# Designing a minibinder against the MTTase N-terminal domain

The binder covers an exposed stretch of β-strand on its target, along with the neighbouring loops and helices. This surface offers backbone groups for strand pairing, small hydroxyl-bearing side chains, a few aromatic rings and several positive charges. It belongs to the MTTase N-terminal domain of tRNA-2-methylthio-N(6)-dimethylallyladenosine synthase from Christiangramia forsetii.

Target sequence: RKLFIESYGCAMNFSDSEIVASILSKEGFNTTQNLEEADLVLVNTCSIREKAEQTVRKRLEKYNAVKRINPGMKVGVLGCMAERLKDKFLEEEKIVDLVVGPDAYKDLPNLINEVEE

The binder has 82 residues and lays its third strand along the target's strand, with its first helix alongside.

Starting binder: GPKEVKPVAVRVFNPNGKRYALIGVLDEDGEYISMKILDSESLIDNALSTFREVLEDYGFSEEEIDRILDEMREKLEEVFNQ

Predicted complex (target, then binder):
Amino acid sequence: RKLFIESYGCAMNFSDSEIVASILSKEGFNTTQNLEEADLVLVNTCSIREKAEQTVRKRLEKYNAVKRINPGMKVGVLGCMAERLKDKFLEEEKIVDLVVGPDAYKDLPNLINEVEE
Amino acid sequence: GPKEVKPVAVRVFNPNGKRYALIGVLDEDGEYISMKILDSESLIDNALSTFREVLEDYGFSEEEIDRILDEMREKLEEVFNQ
């Protein structure tokens, strides 16, 4: 399975992204930088800044366009600001399949399996 | 440009014996503008294409973007050419 993962607007702290990549590597994910082949897209954001939020929203629109031609692709939002994005943008368009805060990262394999079923 | 930016940060980790490169670009406040994880040199060109799009949206000049992407490529090639 192919993972496309990117992060926006967080402090320079790679630990969350390392944790997520390590967990999903154990589940057999390899990375891709080509959205069209991604089975799972994860975007991590912990920033409250308007510029970072705008960037994430533009990225989500791009993911949604790819999902229309690859409907098996799943999209997740990670990070401490995930609920904020869900409440204002993602609920109306339903482009996000899961929202996961930092306390739940070790549950990611189970959460992903539930969405894929 | 006139503002100080720490444009490129790279970190290597090997969670299951497979090499990963985390690479990101920082703004003047020390937050990363964007970060990606690569596990293969073949992914570099696509990653840089996405970084260019994001940096353009942030308002970087073409000259600044070219410098950032050249540094990113150099760092990523070092990780995967060992």

All structures and effects on binding here are computed, and none has been tested by experiment. Each candidate makes one or two swaps in the template, meaning the best design so far.

## 1. F13K and E31Y

Binder Phe13, in the first strand, rests against target Glu18 and Ala21. Binder Glu31, in the third, lies over target Gly9 and Cys10, hydrogen-bonds to Ser47 and forms a salt bridge with Arg49.

Our model suggests that F13K with E31Y hinders recognition of the target. No reliable bound arrangement emerges, so there are no new contacts to interpret. Losing either the ring or the acid could be responsible. The starting design remains the template.

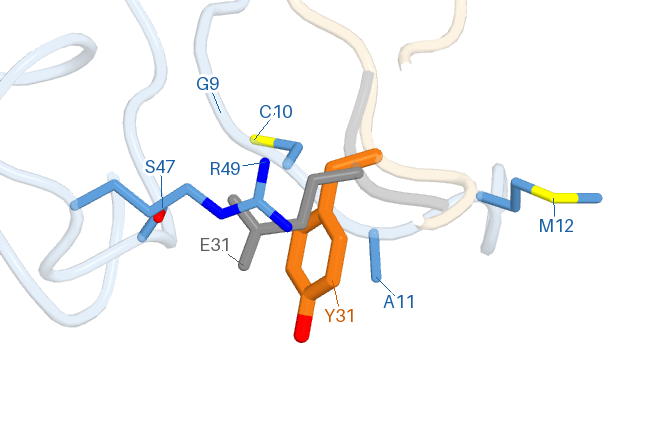
E31Y, with the old side chain in gray, the new one in orange and target residues, including Cys10, Ser47 and Arg49, in blue. Dashes in these pictures mark polar contacts in a single prediction; the text counts only contacts that most of the models share.

## 2. L43P

Leu43, in the binder's first helix, nestles against target Thr31, Thr32 and Gln33.

With L43P, predicted binding comes out weaker than for the template. Proline only grazes Gln33, and binder Lys18 and Asp39 lose hydrogen bonds to the target. Its short ring and constrained backbone probably unsettle this corner. The swap is dropped.

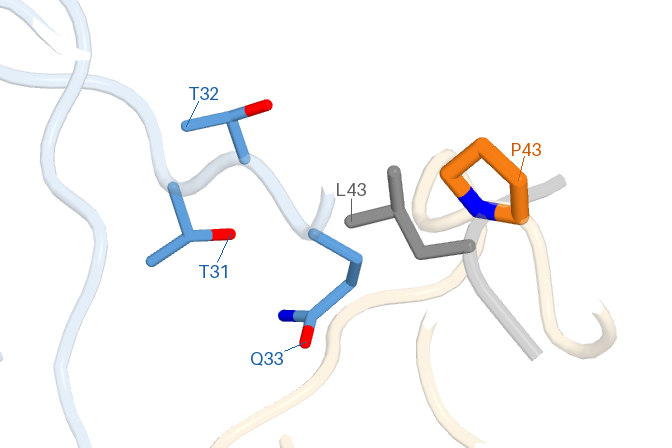
L43P beside target Thr31, Thr32 and Gln33.

## 3. M35Q and K36L

In the binder's third strand, Met35 pairs its backbone with target Ser7 and touches Phe14. Binder Lys36 forms a salt bridge with target Glu6 but sits near the like charge of Arg59.

With M35Q and K36L, the design ends up binding far better in the model. Gln35 keeps the pairing and adds hydrogen bonds to target Ser7 and Ser17, while Leu36 lies against target Phe4 and Glu6. Satisfying the hydroxyls and relieving repulsion may both help, though their shares cannot be separated. This candidate becomes the template.

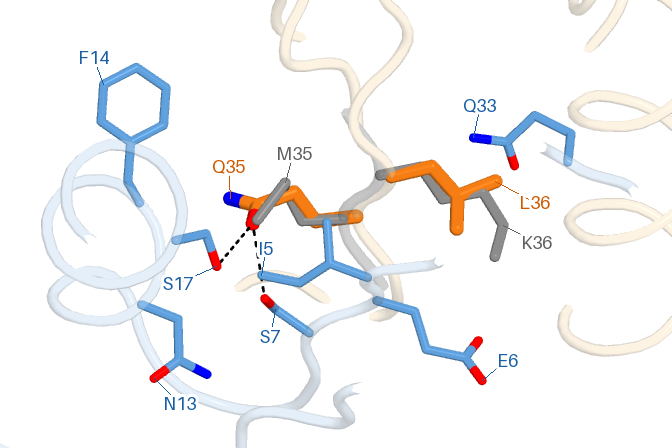
M35Q and K36L among target Glu6, Ser7, Phe14 and Ser17.

## 4. E31L and A47Y

Binder Glu31 now touches target Cys10 and pairs with Arg49. Ala47, in the binder's helix, meets target Gln33.

The candidate carrying E31L and A47Y is predicted to underperform the template by a wide margin. Leu31 touches target Gly9 but offers no salt bridge. Tyr47 still meets Gln33, while binder Leu43 loses target Thr31 and Thr32, which suggests crowding by the large ring. Neither swap is kept.

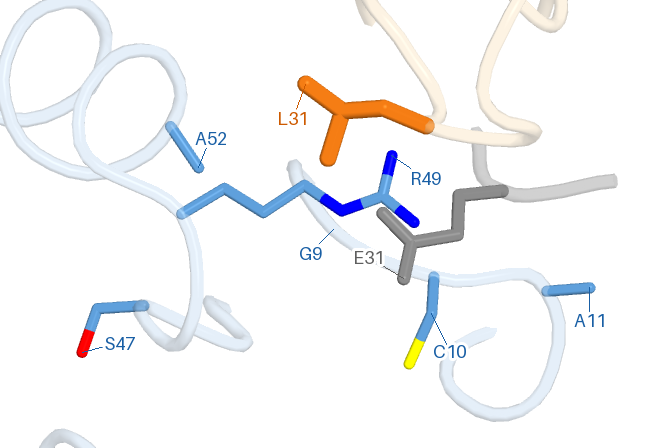
E31L near target Gly9, Cys10 and Arg49.

## 5. Y32N and L38V

Both positions lie in the binder's third strand: Tyr32 pairs with the backbone of target Gly9, and Leu38 leans on target Gln33.

Our model suggests that Y32N with L38V greatly hinders recognition. Asn32 keeps the pairing and also bonds to target Cys10, but Val38 scarcely reaches target Thr31 and Gln33, and binder Ile37 and Leu43 lose some packing. The added hydrogen bonds apparently cannot compensate for smaller side chains. The template stands.

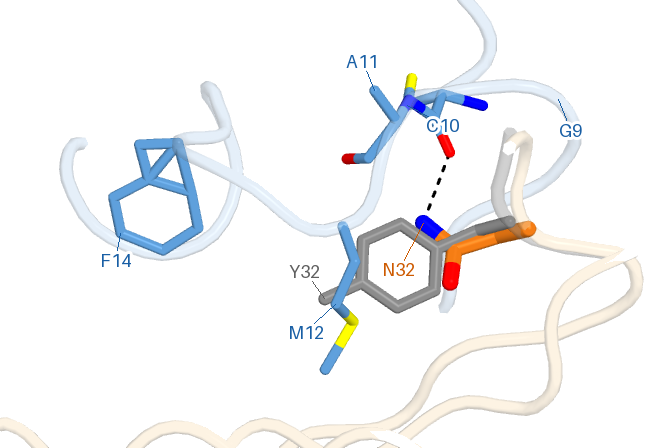
Y32N beside target Gly9, Cys10, Ala11 and Met12.

## 6. K18Y and V54I

Lys18, in a binder loop, hydrogen-bonds to target Asn30. Val54, in the binder's helix, sits against target Tyr8.

With K18Y and V54I, computed binding comes out much weaker. Tyr18 finds no lasting partner, Ile54 contacts target Arg59 in place of Tyr8, and binder Tyr20 loses its bond to target Ser25. These losses seem to outweigh new contacts made by binder Asn16 and Tyr20. Both swaps are discarded.

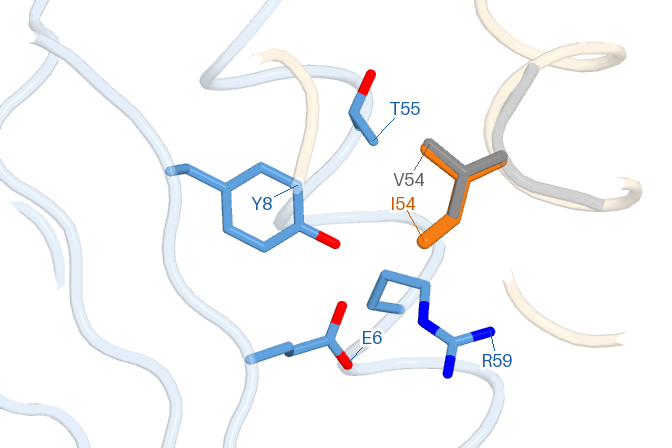
V54I among target Glu6, Tyr8, Thr55 and Arg59.

## 7. E31N and D57E

Binder Glu31 contacts target Cys10 and Arg49, while Asp57, in the binder's helix, rests on target Lys58.

As for E31N and D57E, the design is expected to bind about as well as before. Asn31 gives up the salt bridge and touches target Ala11, and Glu57 stays on Lys58. That bridge may be dispensable, perhaps because binder Asp27 and Asp29 also pair with Arg49. The template is unchanged.

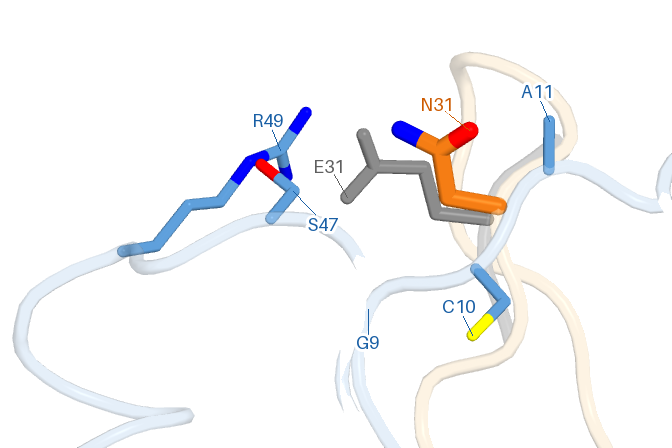
E31N near target Cys10, Ala11 and Arg49.

## 8. N46Y and T50M

In the binder's helix, Asn46 contacts target Gln33, and Thr50 only brushes target Phe4, Glu6 and Arg59.

Carrying N46Y and T50M, this candidate falls far short of the template in predicted binding. Tyr46 spans target Gln33 and Asn34, and Met50 settles on Phe4. These added contacts do not explain the loss. The swaps are set aside.

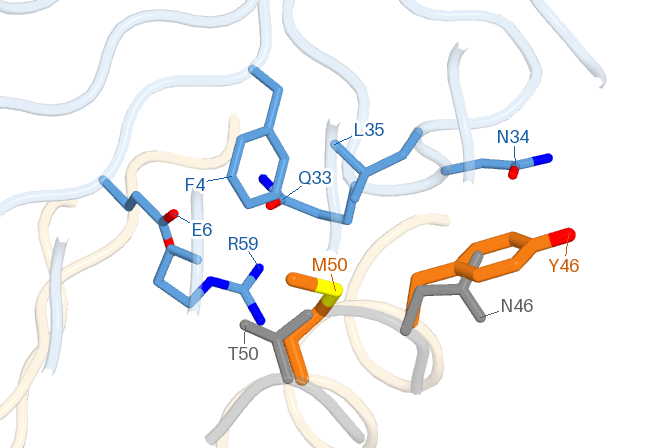
T50M and N46Y with target Phe4, Gln33 and Asn34.

## 9. L43K and A47S

Binder Leu43 covers target Thr31 through Gln33, and binder Ala47, a helical turn away, also touches Gln33.

Our model suggests that L43K with A47S severely hinders recognition. Both new residues reach Gln33, and Lys43 bonds to the backbone of Thr31, but binder Pro15 and Ile37 lose some packing. Partly burying a charge or a hydroxyl may cost more than the bond repays. The template stays.

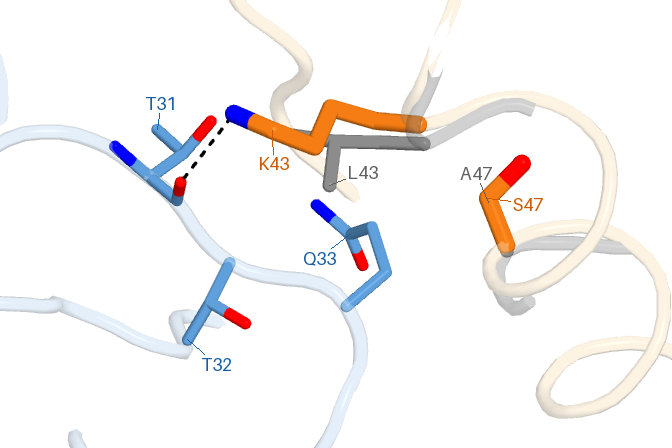
L43K and A47S facing target Thr31, Thr32 and Gln33.

## 10. L43Q

Binder Leu43 fits against target Thr31, Thr32 and Gln33 through a purely hydrocarbon side chain.

With L43Q, modelled binding comes out stronger than for the template. Gln43 stays against Gln33 and hydrogen-bonds to both the backbone and the side chain of Thr31. A neutral amide of this length appears to suit the polar patch. The swap joins the template.

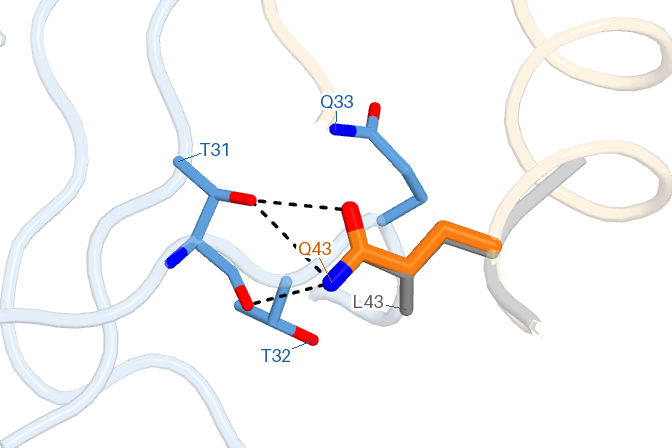
L43Q beside target Thr31, Thr32 and Gln33.

## 11. Q43L and N46S

Binder Gln43 hydrogen-bonds to target Thr31, and binder Asn46 lies against target Gln33.

With Q43L and N46S, the design ends up binding far worse in the model. Leucine regains its earlier packing but forfeits the hydrogen bonds, while Ser46 still touches Gln33. Undoing the previous gain probably explains part of the drop, and the shorter serine may add to it. The template keeps Gln43 and Asn46.

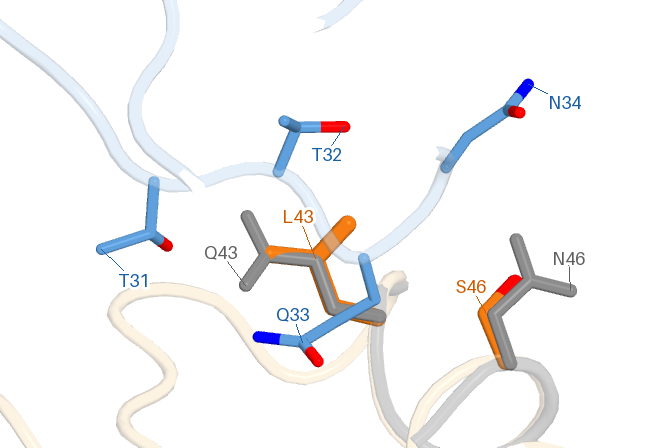
Q43L and N46S along target Thr31 through Asn34.

## 12. Y58Q

Tyr58, far along the binder's helix, lies against Lys51 in a target helix.

The candidate carrying Y58Q is predicted to outperform the template. Gln58 hydrogen-bonds to target Thr55. Binder Asp57 loses its backbone bond to Lys51, but binder Val54 gains target Arg59, and binder Arg11 bonds to the backbone of target Met12. The slimmer, polar side chain may let the binder seat more comfortably. This becomes the template.

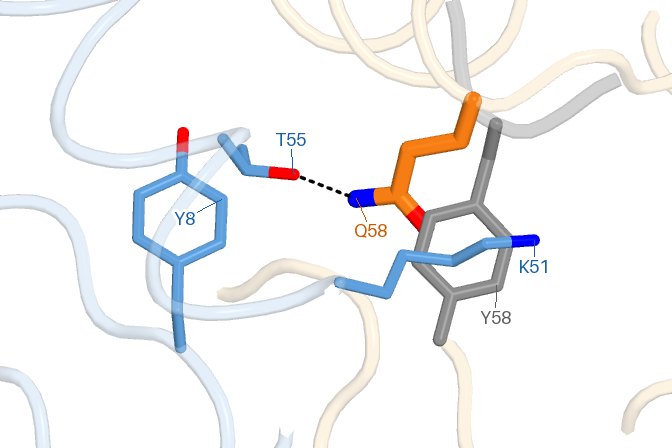
Y58Q among target Tyr8, Lys51 and Thr55.

## 13. Q43N

Binder Gln43 bonds to target Thr31 and touches Gln33. Asparagine carries the same amide on a chain one carbon shorter.

Our model suggests that Q43N hinders recognition. Asn43 touches Gln33 but makes no hydrogen bond to Thr31, so reach seems to matter as well as chemistry. Glutamine stays.

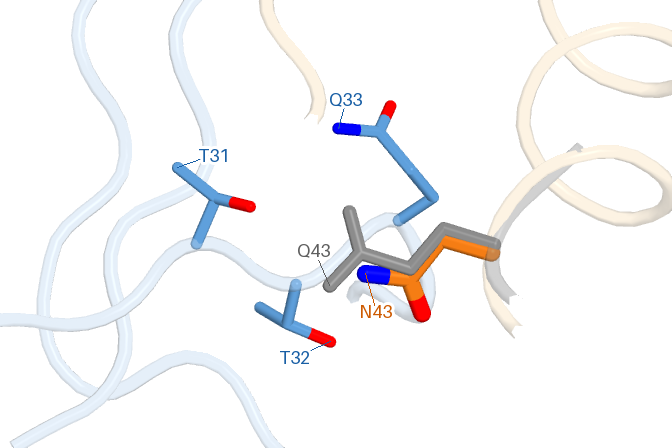
Q43N beside target Thr31, Thr32 and Gln33.

## 14. S34L and Q35E

In the binder's third strand, Ser34 touches target Tyr8, and Gln35 bonds to target Ser7 and Ser17.

With S34L and Q35E, predicted binding comes out weaker. Leu34 adds contact with target Glu6. Glu35 touches target Phe14 and retains the strand pairing and the Ser17 bond, but loses the side-chain bond to Ser7. A carboxylate cannot donate hydrogen bonds and is costly to bury, which may matter here, although leucine could also contribute. Neither is adopted.

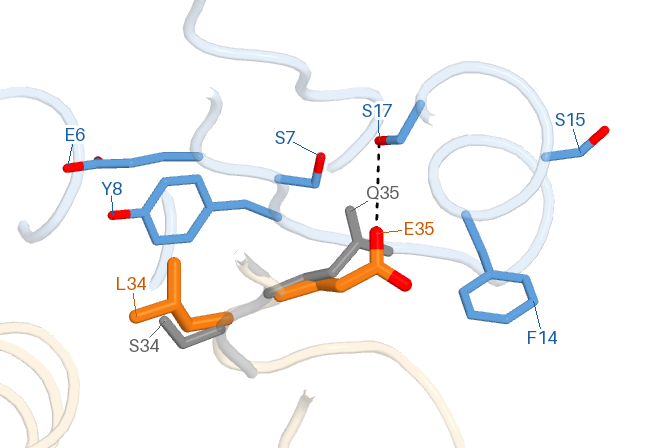
Q35E and S34L with target Glu6, Ser7, Tyr8, Phe14 and Ser17.

## 15. Y32A and L36R

Binder Tyr32 now pairs with target Gly9 and Cys10 and covers Ala11 and Met12. Binder Leu36 rests on target Phe4 and Glu6.

As for Y32A and L36R, the design is expected to bind worse. Ala32 keeps its pairing but loses Ala11, and binder Gly30 loses its backbone bond to Met12. Arg36 forms a salt bridge with Glu6 but lies near target Arg59, as the original lysine did. Lost packing and renewed repulsion are both plausible causes. The template holds.

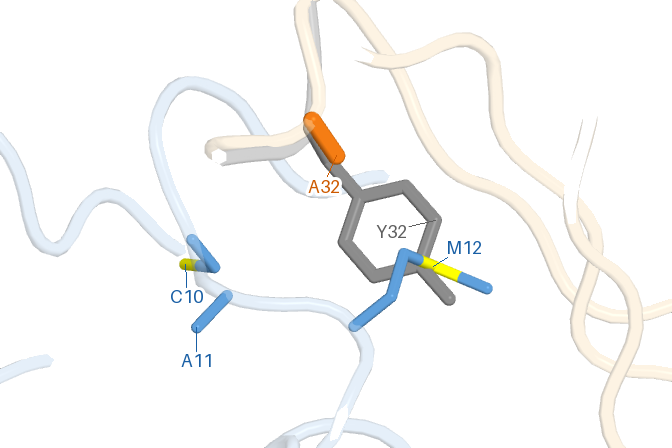
Y32A beside target Cys10, Ala11 and Met12.

## 16. Q35T and N46Y

Binder Gln35 links target Ser7 and Ser17, and binder Asn46 contacts target Gln33.

Carrying Q35T and N46Y, this candidate underperforms the template in computed binding. Thr35 holds Ser7 but appears too short for Ser17, and several contacts with target Met12 disappear despite gains elsewhere. Tyr46 again spans target Gln33 and Asn34. Either swap could be responsible, and neither is retained.

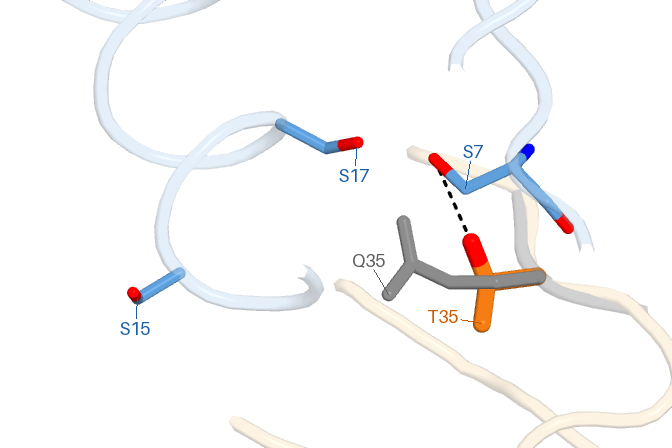
Q35T near target Ser7, Ser15 and Ser17.

## What this target wants from a binder

The best design is candidate 12, which carries M35Q, K36L, L43Q and Y58Q and is predicted to bind far better than the starting design.

Final binder: GPKEVKPVAVRVFNPNGKRYALIGVLDEDGEYISQLILDSESQIDNALSTFREVLEDQGFSEEEIDRILDEMREKLEEVFNQ

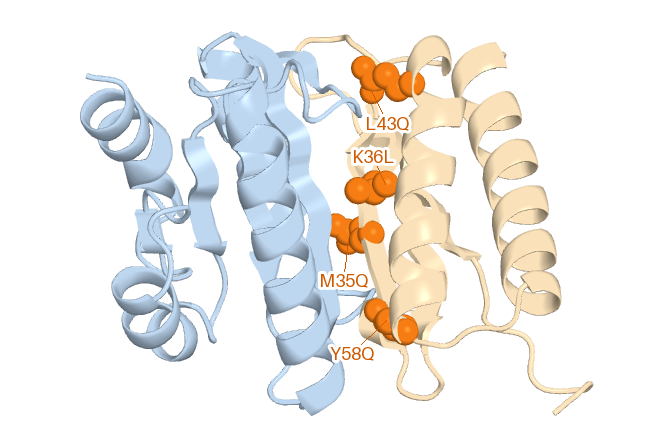
The final complex, with the target in pale blue, the binder in pale orange and the side chains changed from the start as orange spheres.

The predictions favor a binder strand whose backbone pairs with the target at binder positions 30, 32 and 35. Around it, binder Arg11 meets target Glu18, the acids at binder positions 27 and 29 meet target Arg49, and binder Glu53 meets target Arg59 and Lys62, though no swap tests these charges.

They also favor neutral amides long enough to reach the target's hydroxyls: glutamine at binder position 35 for Ser7 and Ser17, at 43 for Thr31, and at 58 for Thr55. Position 36 appears to suit an uncharged, hydrophobic residue against target Phe4. Single swaps support the choices at 43 and 58, whereas those at 35 and 36 are supported as a pair.

The predictions argue against proline or a shorter amide at binder position 43. Less certainly, since the evidence comes from paired swaps, they favor keeping binder Phe13, Lys18, Tyr32, Leu38, Asn46, Ala47 and Val54, and avoiding an acid at 35 or a positive charge at 36 or 43.